Student: What is the target?

Tutor: An NTF2 domain-containing protein from rosid plants, possibly just one domain of it.

Student: Here is its sequence: MAASIPEAPIPPPDVVGNAFVHQYYLILHQSPELVHRFYQDDSKLGRPEEGGIMSTTTTMHAINEKILSLGYGEFRAEITTVDSQESYDGGVLVLVTGYLTGNDNVRQKFTQSFFLAPQDKGYFVLNDVFRYVDDAKLQNGNLMLSIVLKVQPLLTRVRDG

And the starting minibinder: MLEEKLKKYTKEEAIESLVFLKLEDDEASKKIIKRIAKFYGIEDVEEAIEEFLKSEEGKFPPHVELYEAVQEAKEFIKENQ

Where is the site?

Tutor: It spans a helical face of the target, including Leu26, Ile27, Leu34, Arg37 and Phe38, and the nearby stretch from Gln119 to Tyr123. All structures and outcomes here are computed, with nothing measured in a lab.

Student: What does E24R do?

Tutor: Predicted affinity decreases. Glu24, in the binder's second helix, hydrogen-bonds to target His22 and rests against Leu26. Arginine keeps only the Leu26 contact, probably because it cannot accept that hydrogen bond.

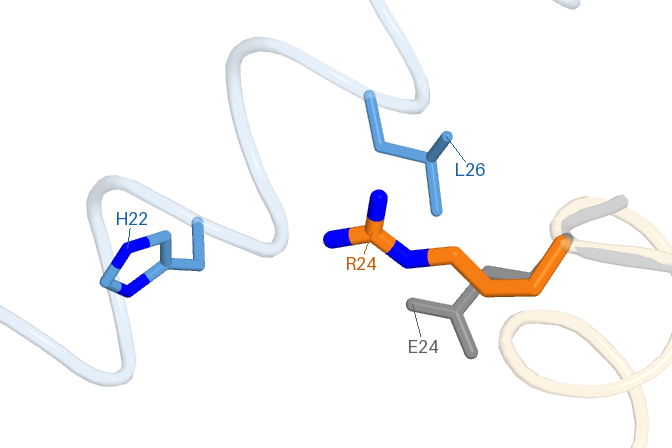
E24R beside target His22 and Leu26, with the old side chain gray, the new one orange and target residues blue. Dashes in these pictures mark polar contacts in a single prediction; the description keeps to bonds found in a majority of the models.

Student: And P61V?

Tutor: The modelled interface improves. In this binder loop, proline touches target Gln119, while valine also reaches Gly122, although binder Pro62 loses target Tyr123. Removing the proline ring may let the loop settle better. This design becomes the parent sequence.

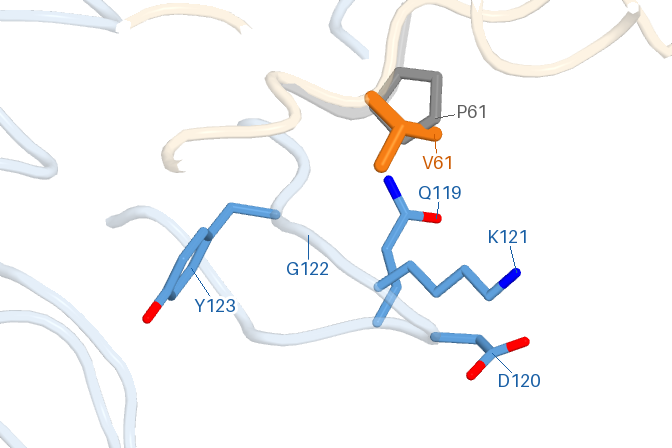
P61V with target Gln119 through Tyr123.

Student: What about F60Y+V61S?

Tutor: It is predicted to impair binding severely, and the binder cannot be placed reliably. In the parent sequence, loop residue Phe60 nestles among target Ile27, Leu34, Arg37 and Phe38. Both swaps add a hydroxyl to a nonpolar position, but this design cannot separate their effects.

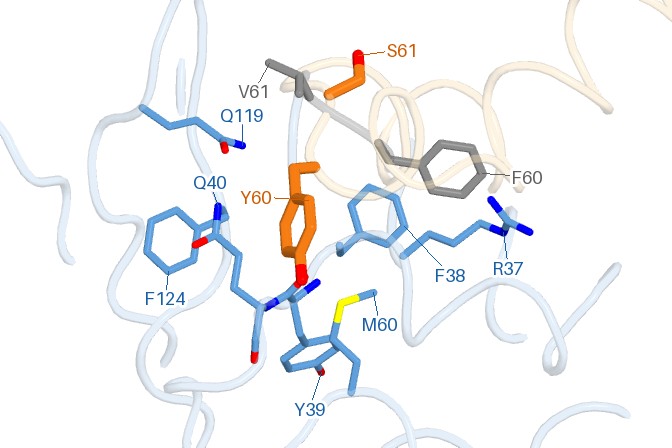
F60Y+V61S overlaid on the earlier pose, near target Arg37, Phe38 and Gln119.

Student: E13Q+G58Y?

Tutor: The pair is expected to hurt. Neutral glutamine in the binder's second helix gives up Glu13's salt bridge to target Lys121. Loop residue Gly58 hydrogen-bonds through its backbone to target Arg37, which tyrosine merely grazes, and binder Leu53 stops packing against that arginine. Either swap could be responsible.

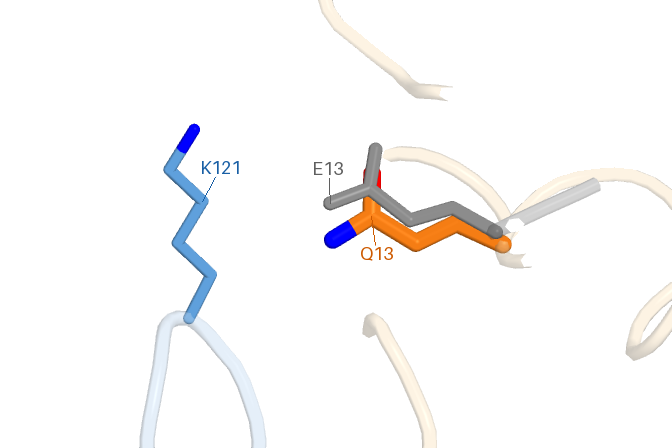
E13Q beside target Lys121.

Student: How does F20H+L53Q fare?

Tutor: The modelled interface deteriorates. Phe20, in the binder's second helix, covers target Gln23, Leu26, Ile27 and Phe38. Histidine adds a hydrogen bond to Gln23 but loses Leu26 and Phe38. In the fourth helix, Gln53 keeps target Leu34 and the backbone bond to Arg37, but no longer packs against Arg37. The new polar contacts apparently fail to repay the lost packing.

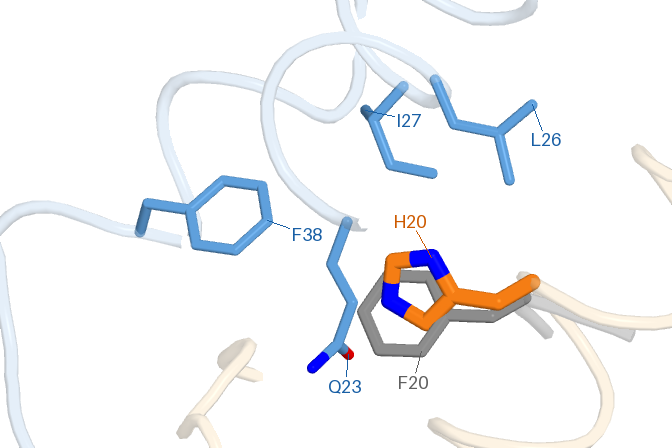
F20H with target Gln23, Leu26, Ile27 and Phe38.

Student: And F20V?

Tutor: Predicted affinity falls. Valine touches only target Gln23, losing the hydrophobic residues that phenylalanine reaches. Being nonpolar seems insufficient here without the size.

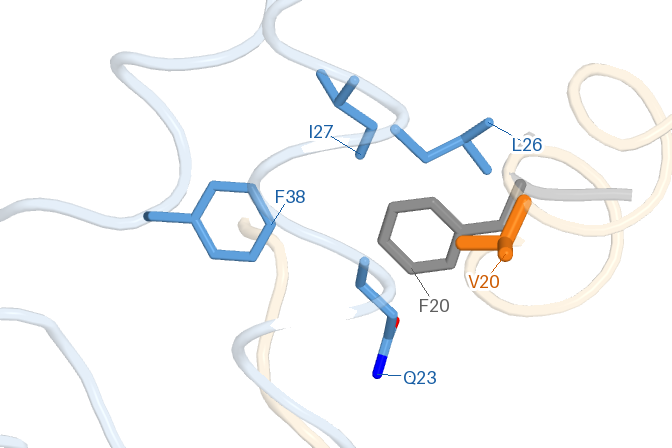
F20V with target Gln23, Leu26, Ile27 and Phe38.

Student: What happens with E13M+L53F?

Tutor: Predicted affinity decreases sharply. Methionine forfeits the salt bridge to target Lys121 and only brushes Asp120. Phe53 keeps leucine's contacts with target Leu34 and Arg37, while binder Tyr67 stops packing against target His22. The lost charge may contribute, but the contacts don't explain so large a drop.

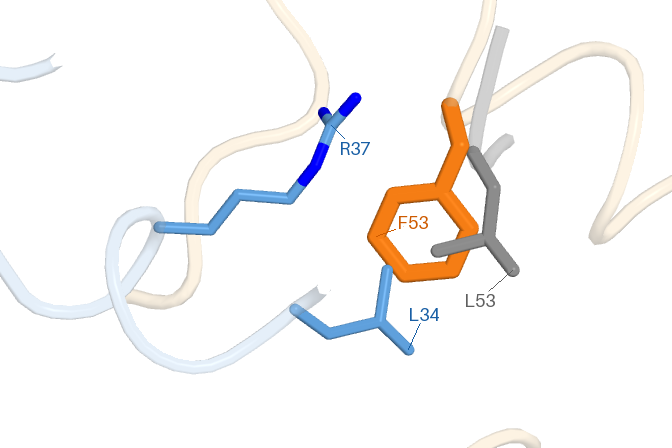
L53F with target Leu34 and Arg37.

Student: F60R+E68D?

Tutor: This is expected to hurt badly. Arginine loses Phe60's hydrophobic contacts and its backbone bond to target Arg37, perhaps repelled by that like charge. In the binder's fifth helix, the shorter Asp68 scarcely reaches target Val15, which glutamate rests against. Both swaps shed contacts, so the blame is uncertain.

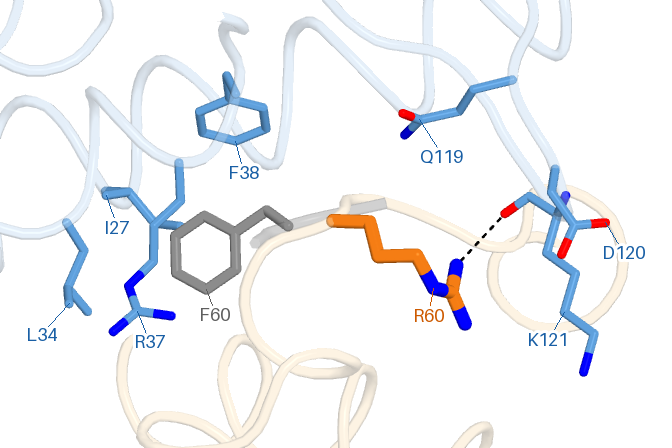
F60R with target Ile27, Leu34, Arg37 and Phe38.

Student: What about F60Y alone?

Tutor: The modelled interface deteriorates greatly. Tyrosine retains phenylalanine's contacts, backbone bond included, so they offer no explanation. One possibility is that its hydroxyl is costly to bury among nonpolar side chains.

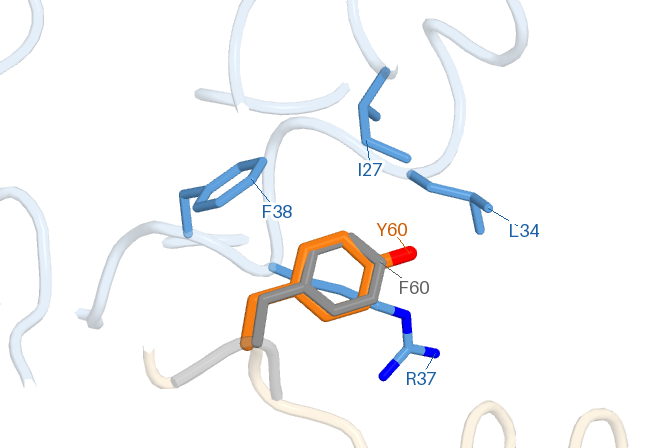
F60Y with target Ile27, Leu34, Arg37 and Phe38.

Student: And P62V?

Tutor: It is predicted to improve binding. In the binder's loop, Pro62 touches only target Phe38, whereas valine also meets the target's Phe20 and Tyr123. Binder Val64 gains Tyr123 too, and binder Tyr9 reaches target Lys121. A branched hydrophobic side chain seems to fit this aromatic patch better. The parent sequence now carries both loop valines.

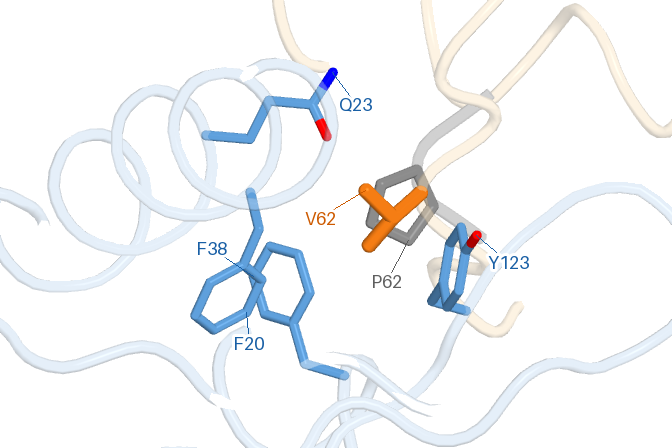
P62V with target Phe20, Gln23, Phe38 and Tyr123.

Student: E16Q+V70I?

Tutor: Predicted affinity increases. Glu16, in the binder's second helix, only skims target Gln23, and glutamine has no lasting contact. Neither valine nor isoleucine at position 70, in the fifth helix, engages the target. Binder Glu13 now lies near target Asp120, a like charge, so the contacts don't account for the gain. Both swaps join the parent sequence.

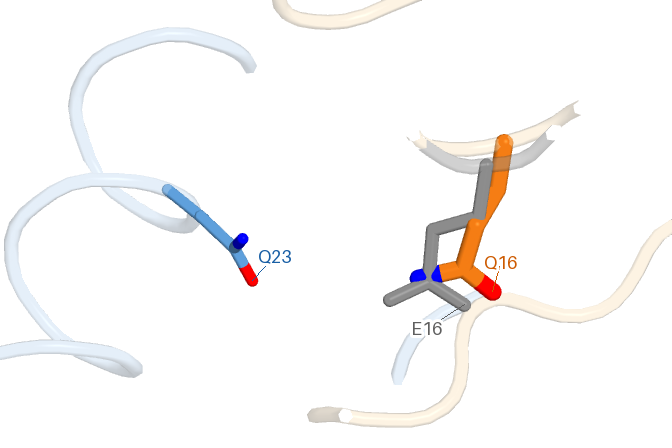
E16Q near target Gln23.

Student: What does F60Y do in this parent sequence?

Tutor: It is expected to hurt, though less than before. The contacts again match phenylalanine's, leaving the hydroxyl as a plausible but unproven cause.

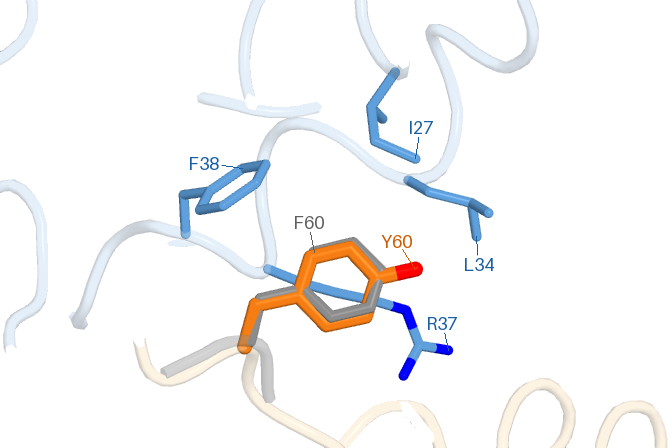
F60Y among target Ile27, Leu34, Arg37 and Phe38.

Student: How about E24H?

Tutor: Predicted affinity drops steeply, and no dependable binding arrangement emerges. By now binder Glu24 only rests against target Leu26, and that contact hardly explains such sensitivity. Its negative charge may matter, since arginine also fares poorly in the predictions.

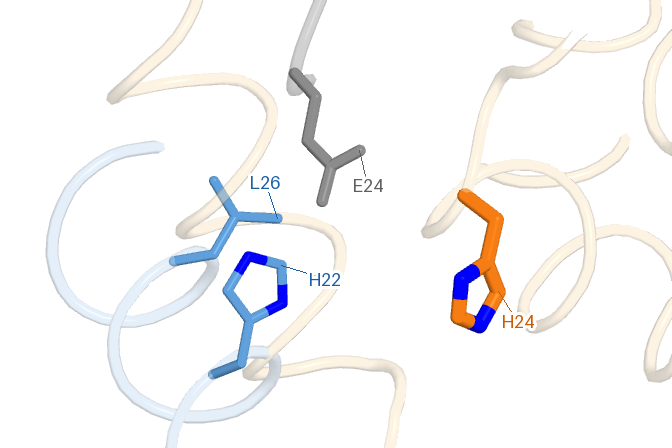
E24H overlaid on the earlier pose, beside target His22 and Leu26.

Student: E24W+E65R?

Tutor: The modelled interface deteriorates drastically, and the binder's placement is again uncertain. Bulky tryptophan replaces the glutamate beside target Leu26, while Glu65, in the binder's fifth helix, has no stable target contact to lose. Earlier results cast suspicion on position 24, but the charge reversal could also contribute.

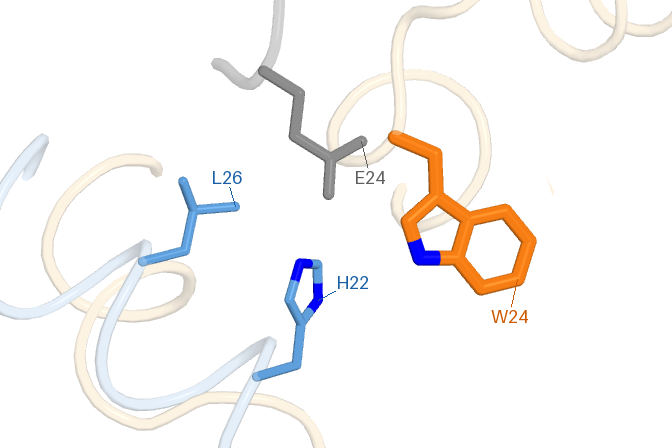
E24W overlaid on the earlier pose, beside target His22 and Leu26.

Student: And E13W?

Tutor: It is predicted to impair binding. Tryptophan leans on target Asp120 instead of forming the salt bridge to Lys121. Binder His63 gains a hydrogen bond to Asp120's backbone, but binder Lys8 and Tyr9 both lose Lys121. Pairing with that lysine appears worth more than escaping the nearby negative charge.

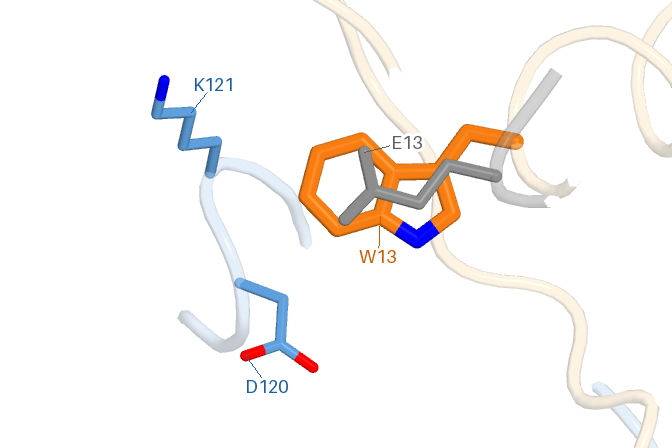
E13W with target Asp120 and Lys121.

Student: What about E13S+H63S?

Tutor: Predicted affinity decreases. Ser13 makes no consistent target contact, and in the binder's loop, Ser63 barely reaches target Lys121, which histidine packs against. Binder Lys8 and Tyr9 lose it as well. Both serines are probably too short, though their shares are unknown.

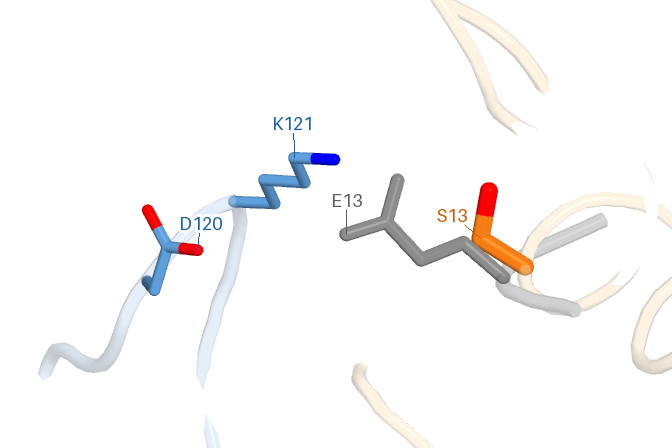
E13S with target Asp120 and Lys121.

Student: Which design is best overall?

Tutor: The one carrying E16Q+P61V+P62V+V70I. Its modelled interface is far better than the starting one and is predicted with confidence.

Its sequence is: MLEEKLKKYTKEEAIQSLVFLKLEDDEASKKIIKRIAKFYGIEDVEEAIEEFLKSEEGKFVVHVELYEAIQEAKEFIKENQ

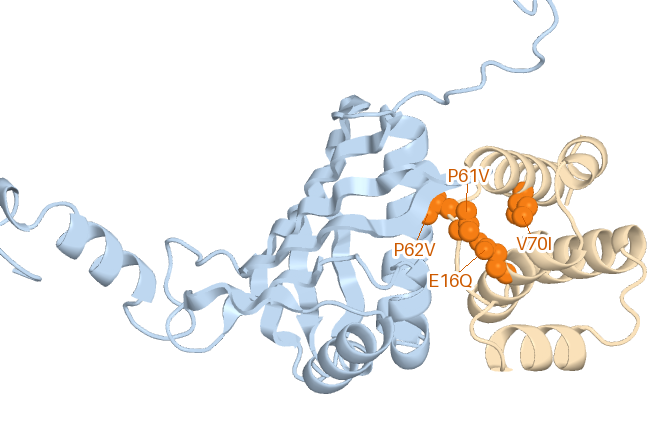
The whole final complex, with the target pale blue, the binder pale orange and side chains that differ from the start as orange spheres.

Student: So what does this target want from a binder?

Tutor: The predictions favor phenylalanine at binder positions 20 and 60, covering the hydrophobic patch around target Ile27 and Phe38. They prefer valine to proline at binder positions 61 and 62, and in the final model Val62 also forms a backbone hydrogen bond with target Tyr123. They favor glutamate at binder position 13, paired with target Lys121, and at 24, for less obvious reasons.

Binder Leu53 and Gly58 hold target Arg37, and binder His63 flanks target Lys121, but these change only in paired swaps. Binder Leu23, Val64 and Tyr67 add packing and remain untested, while Gln16 and Ile70 are favored only together.

The predictions argue against shrinking binder Phe20, adding a hydroxyl or probably a charge at position 60, and replacing Glu13 or Glu24.